Researcher: The target is an NADPH-dependent FMN reductase from Acidimicrobiales.

Target sequence: MHTLKITAIVGSLRSESVNGAVARAAIEVGSSHAEIELFSVADVPLYNGDIEQVALPAAVQALHDSVGAADGVLLFSPEYNGSFPAVTKNAIDWLSRPPRGWEGTPISMVVTTPGVRAGASLRTHFEAIMAFQPVRLFPSLGIGTCGEKITDGELSDAVARAELGNFVASFADFCR

Starting binder sequence: VDLKETPAEKRFLSALGLEEKTKEELEILLAAWQRNYELNFVKNPGGSKTIERYYAKAIIRIKQALAQ

Modeller: Every structure and binding outcome here is a computer prediction, and none is a measurement.

Researcher: What does L16Y, in the binder's first helix, do?

Modeller: That variant is predicted to bind more weakly than the starting design, which stays as the template. Tyrosine adds an aromatic ring and a hydroxyl, but neither binder settles into a reliable position on the target, so no contact explains the drop.

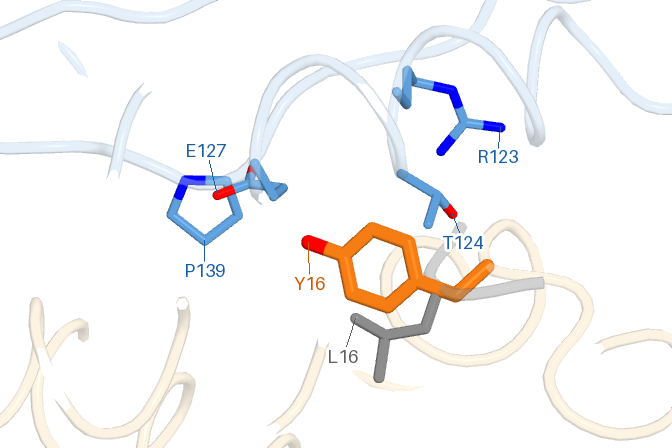
L16Y near target R123, T124, E127 and P139, with the old binder overlaid on the new pose, the old side chain gray, the new one orange and target residues blue. In every panel, a dashed line is a polar contact in that particular model; the discussion ignores those that don't recur across predictions.

Researcher: And tyrosine in the second helix, L29Y?

Modeller: Predicted binding is weaker here too. The binder's placement is uncertain with either residue, so I can't say what the ring meets. The template keeps L29.

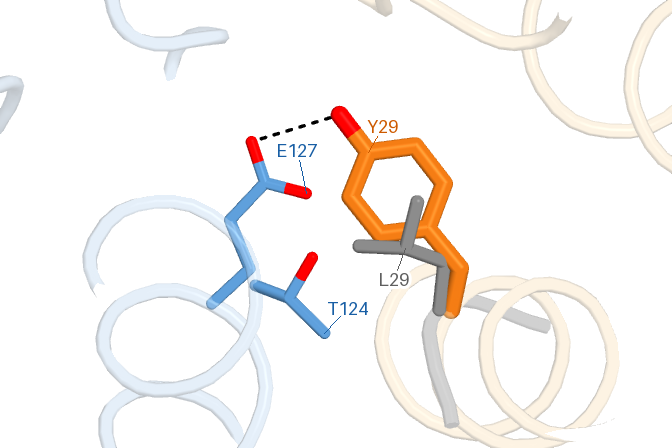
L29Y with target T124 and E127.

Researcher: What about A32I, further along that helix?

Modeller: It is predicted to bind more weakly, and A32 stays. Isoleucine is bulkier than alanine and branches close to the backbone, but without a dependable docking arrangement, the cause remains open.

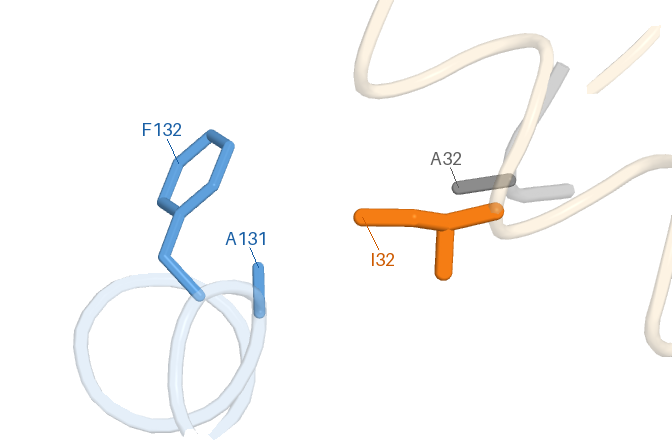
A32I near target A131 and F132, with the old binder overlaid on the new pose.

Researcher: How does F12L fare in the first helix?

Modeller: The prediction is for weaker binding, so the swap is dropped. Leucine keeps the position hydrophobic while giving up the flat ring. Again, neither structure is certain enough to read contacts from.

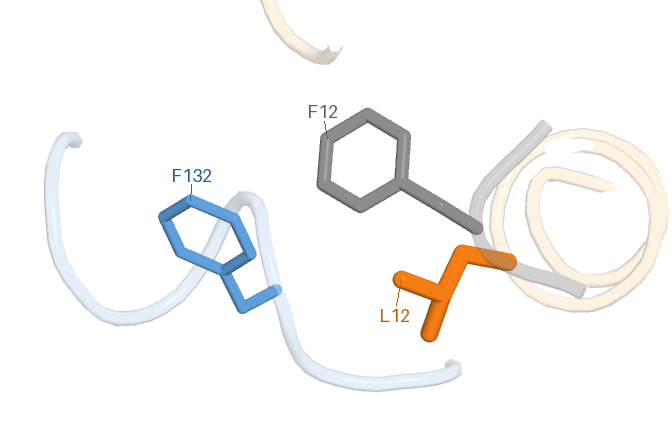
F12L near target F132, with the old binder overlaid on the new pose.

Researcher: What happens with N36Q in the second helix?

Modeller: This variant is predicted to bind more tightly, and it becomes the template. The binder now has a well-defined position on the target. Its Q36 hydrogen-bonds to the backbone of target M130, A131, Q133 and L137, where a helix runs into a loop, and rests against A131 and L137. Glutamine carries the same amide as asparagine on a chain one carbon longer, and that reach probably lets it meet these backbone groups.

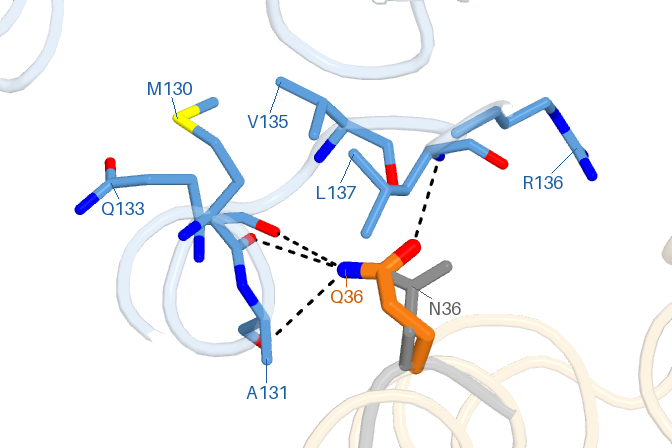
N36Q with target M130, A131, Q133, V135, R136 and L137.

Researcher: What about shortening an acid in that helix, with E25D?

Modeller: Predicted binding is about the same. Binder E25 forms a salt bridge with target R117 and lies against T124, whereas aspartate loses the bridge and only grazes T124. That suggests the charge pair adds little, perhaps because water competes for it. The template keeps E25.

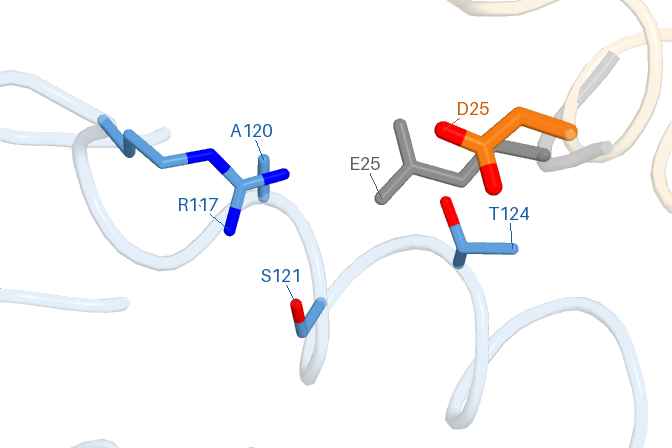
E25D with target R117, A120, S121 and T124.

Researcher: And L39K, also in the second helix?

Modeller: The variant is predicted to bind more weakly, so L39 stays. The leucine only brushes target A131 and Q133, while the lysine lies against F132. The contacts alone don't explain the loss, though a charged group may be a poor fit beside this largely nonpolar patch.

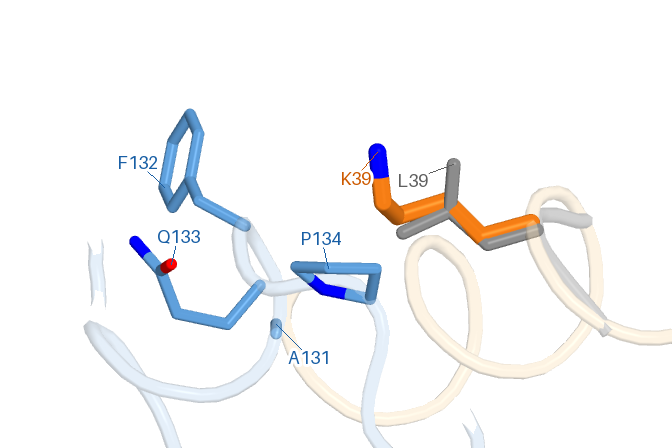
L39K with target A131, F132, Q133 and P134.

Researcher: Does R35K, one turn back, change anything?

Modeller: It makes no real difference to predicted binding, and R35 is retained. Both side chains rest on target A131 and F132, and in the variant binder L39 also reaches F132. The hydrocarbon stem that arginine and lysine share probably supplies what this spot needs.

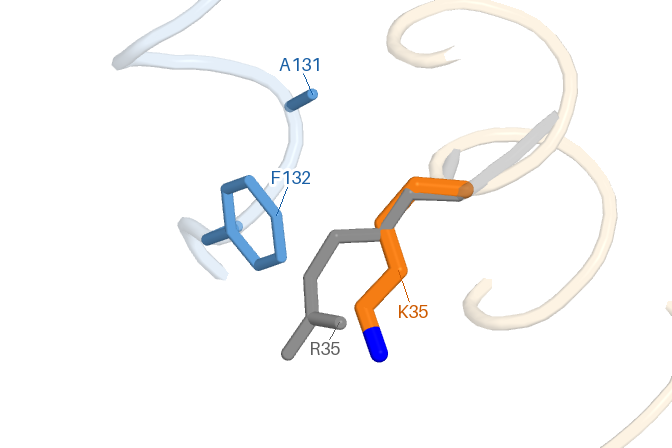
R35K with target A131 and F132.

Researcher: Back in the first helix, what does L16F do?

Modeller: The variant is predicted to bind about as tightly as the template, which keeps L16. Phenylalanine sits against target P139 just as leucine does, and binder L39 picks up contact with F132. The ring seems to fit without adding anything. The earlier tyrosine swap was made before Q36 was present, so its loss can't be pinned on the hydroxyl.

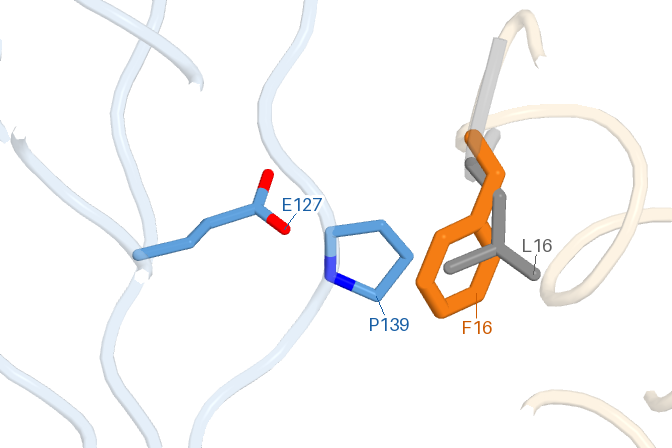
L16F with target E127 and P139.

Researcher: What if that helix loses a charge, with R11L?

Modeller: Predicted binding holds steady. Binder R11 touches and hydrogen-bonds to target S170 and forms a salt bridge with D173. Leucine gives up those polar bonds and nestles against F167 and S170. Nonpolar contact may make up for them, or they may matter little. R11 stays.

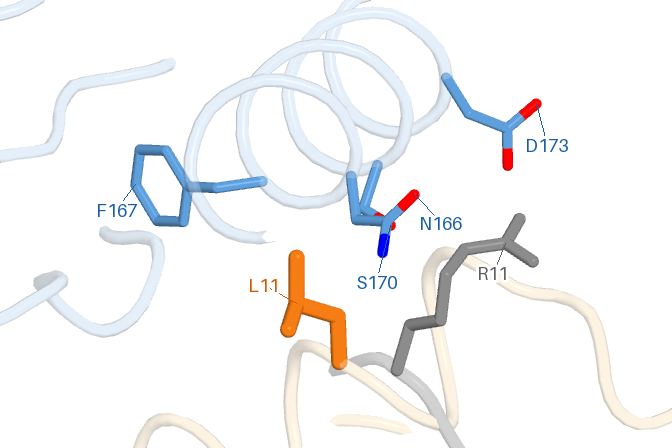
R11L with target N166, F167, S170 and D173.

Researcher: And L16M?

Modeller: That is also essentially unchanged in predicted binding, so it isn't adopted. Methionine covers target P139 as leucine and phenylalanine do. On this template, the proline appears to accept a branched, aromatic or flexible hydrophobic partner equally well.

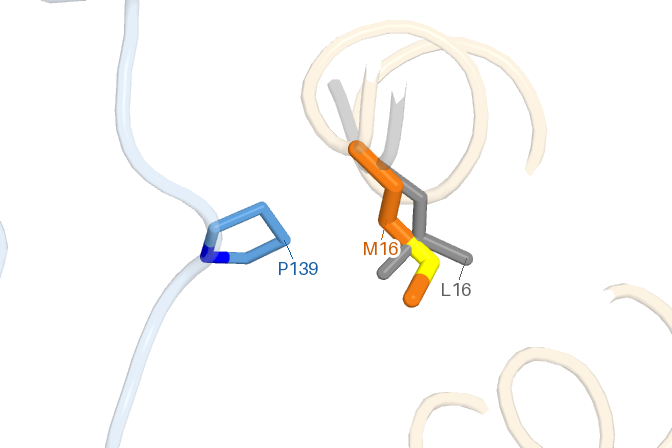
L16M with target P139.

Researcher: How about S48R, in the loop after the second helix?

Modeller: The variant is predicted to bind much as the template does. Binder S48 only skims target R136, and the arginine finds no lasting partner. A long, charged side chain here probably stays out in the water. The template keeps its serine.

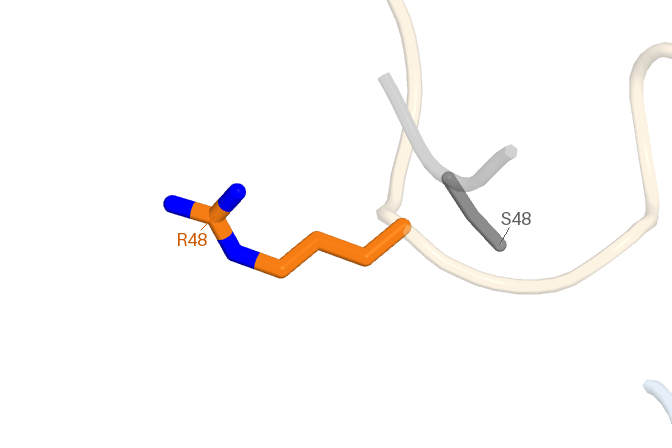
S48R, with no target residue close enough to be drawn.

Researcher: What does A32M do in the second helix?

Modeller: It is predicted to bind far more weakly, and it is set aside. Binder A32 makes light contact with E127, A128 and A131 on a target helix, and with methionine the binder no longer docks reliably. The likely reading is that the two helices come too close here for a larger side chain. Light contact need not mean spare room.

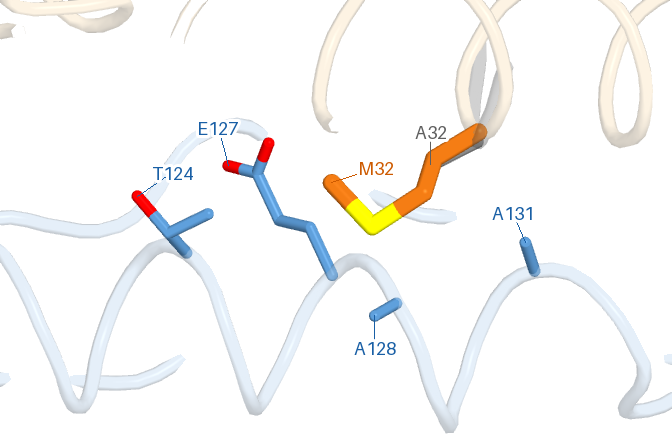
A32M with target T124, E127, A128 and A131.

Researcher: And F41M, toward the end of that helix?

Modeller: There is no appreciable change in predicted binding, and F41 stays. Neither residue keeps up contact with the target, which probably explains the tolerance. Elsewhere, binder L39 gains contact with target F132 and binder I51 loses contact with F174, with no net effect.

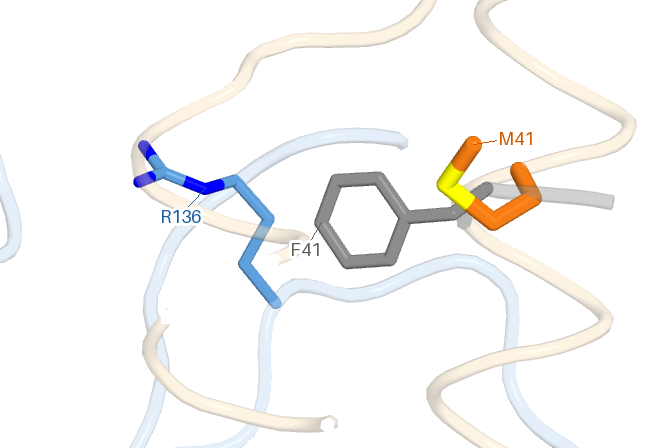
F41M with target R136.

Researcher: What about K21F, in the loop between the first two helices?

Modeller: This one is predicted to bind far more tightly, and it becomes the template, carrying Q36 with it. Binder K21 puts a positive charge close to the target's positive R123. Phenylalanine removes that charge and lies against A120 and R123, and an aromatic ring is a good partner for arginine. Relief of repulsion and new packing probably both help, though this swap can't separate them. Binder A15 also gains contact with target F138, while binder W33 stops resting on E127.

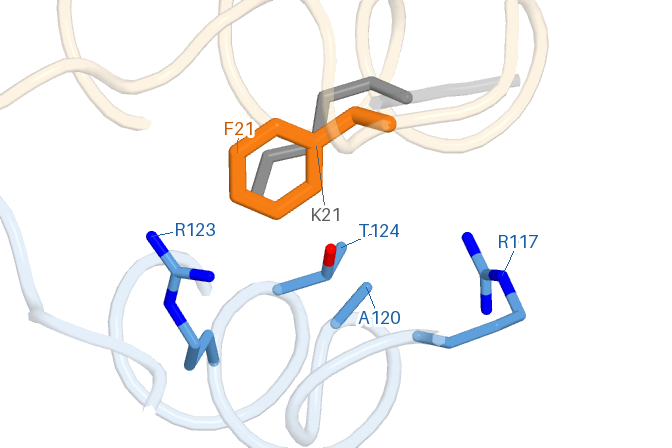
K21F with target R117, A120, R123 and T124.

Researcher: How does A32R fare on this template?

Modeller: Predicted binding is far weaker, so A32 remains. The alanine's light contacts with target E127, A128 and A131 give way to an uncertain placement of the whole binder. Arginine could in principle pair with E127, but isoleucine, methionine and arginine all do worse here despite their different chemistry, which points to size as the problem.

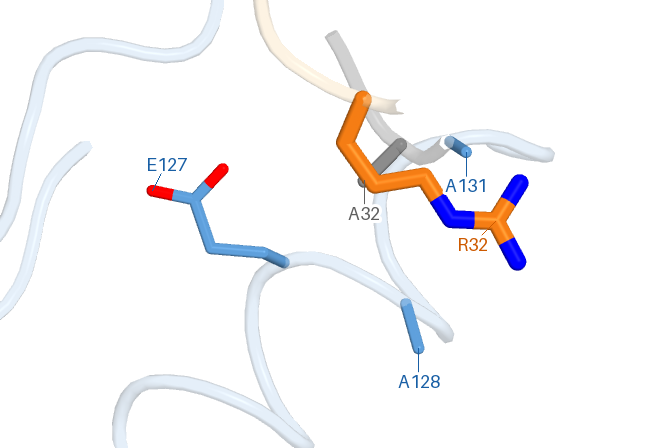
A32R with target E127, A128 and A131.

Researcher: And arginine one turn earlier, L29R?

Modeller: The variant is predicted to bind more tightly and takes over as the template. Binder L29 lies against target T124 and E127, and arginine keeps those contacts while adding a salt bridge to E127. Binder A32 also settles more closely against E127, and W33 rests on it again. Arginine's stem seems to stand in for leucine while its tip complements the acid. Tyrosine, which did worse here in the starting design, offers no such charge.

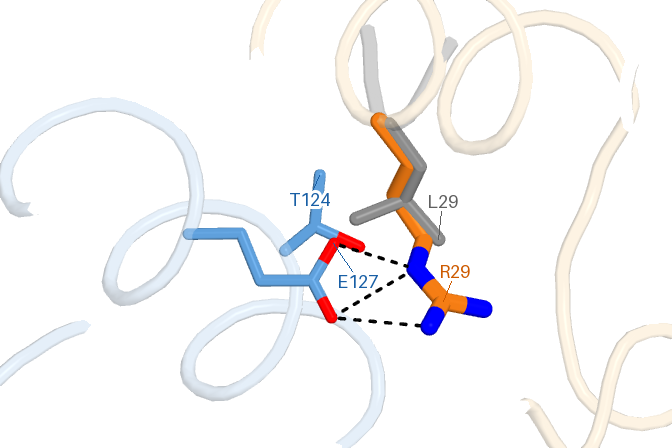
L29R with target T124 and E127.

Researcher: What does F12V do in the first helix?

Modeller: It is predicted to bind far more weakly, and F12 stays. The phenylalanine touches target F138 and P139 in a loop and F174 on a helix. Valine keeps the loop contacts but falls short of F174. Together with the earlier loss for leucine, this suggests that the position needs a large ring to span the hydrophobic patch.

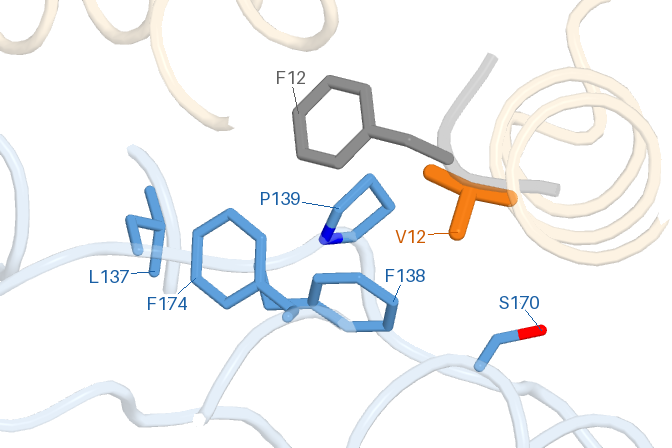
F12V with target L137, F138, P139, S170 and F174.

Researcher: Which design comes out best overall?

Modeller: The one carrying N36Q, K21F and L29R. It has a well-defined modelled interface and is predicted to bind far more tightly than the starting design.

Final binder sequence: VDLKETPAEKRFLSALGLEEFTKEELEIRLAAWQRQYELNFVKNPGGSKTIERYYAKAIIRIKQALAQ

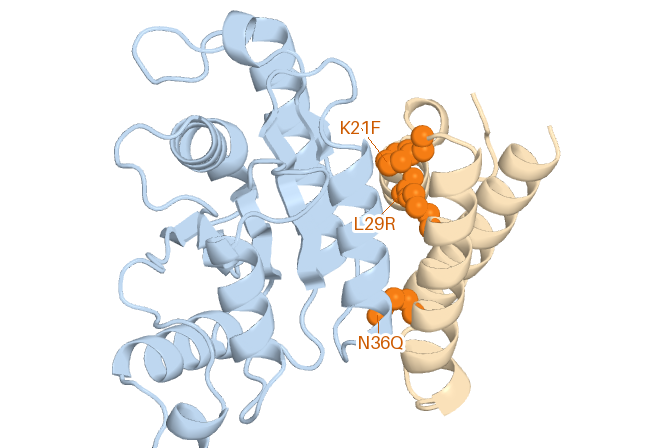
The whole final complex, with the target pale blue, the binder pale orange and the side chains that differ from the start as orange spheres.

Researcher: So what does this target want from a binder?

Modeller: The predictions favor glutamine at binder position 36, to reach the target backbone from M130 to L137. Along the neighboring target helix, they favor an aromatic ring at 21 against A120 and R123, arginine at 29 to pair with E127, and a small residue at 32, where alanine beats every replacement tried. They also favor phenylalanine at 12, spanning target F138, P139 and F174.

Other modelled contacts are untested by swaps. Binder W33 hydrogen-bonds to target E127 and covers L137 through P139, and binder E20 pairs with R123. Binder N40 and Y55 bond to the backbone of target V135 and L137 respectively, while I51 and Y55 in the binder's third helix rest on F174.

Binder position 16 accepts leucine, phenylalanine or methionine against target P139, and 35 takes either long basic residue. The swaps at 11, 25, 41 and 48 leave predicted binding about level, even where a salt bridge is lost. The predictions argue against bulk at 32, a smaller side chain at 12, and lysine at 39 or at 21, beside the target's R123.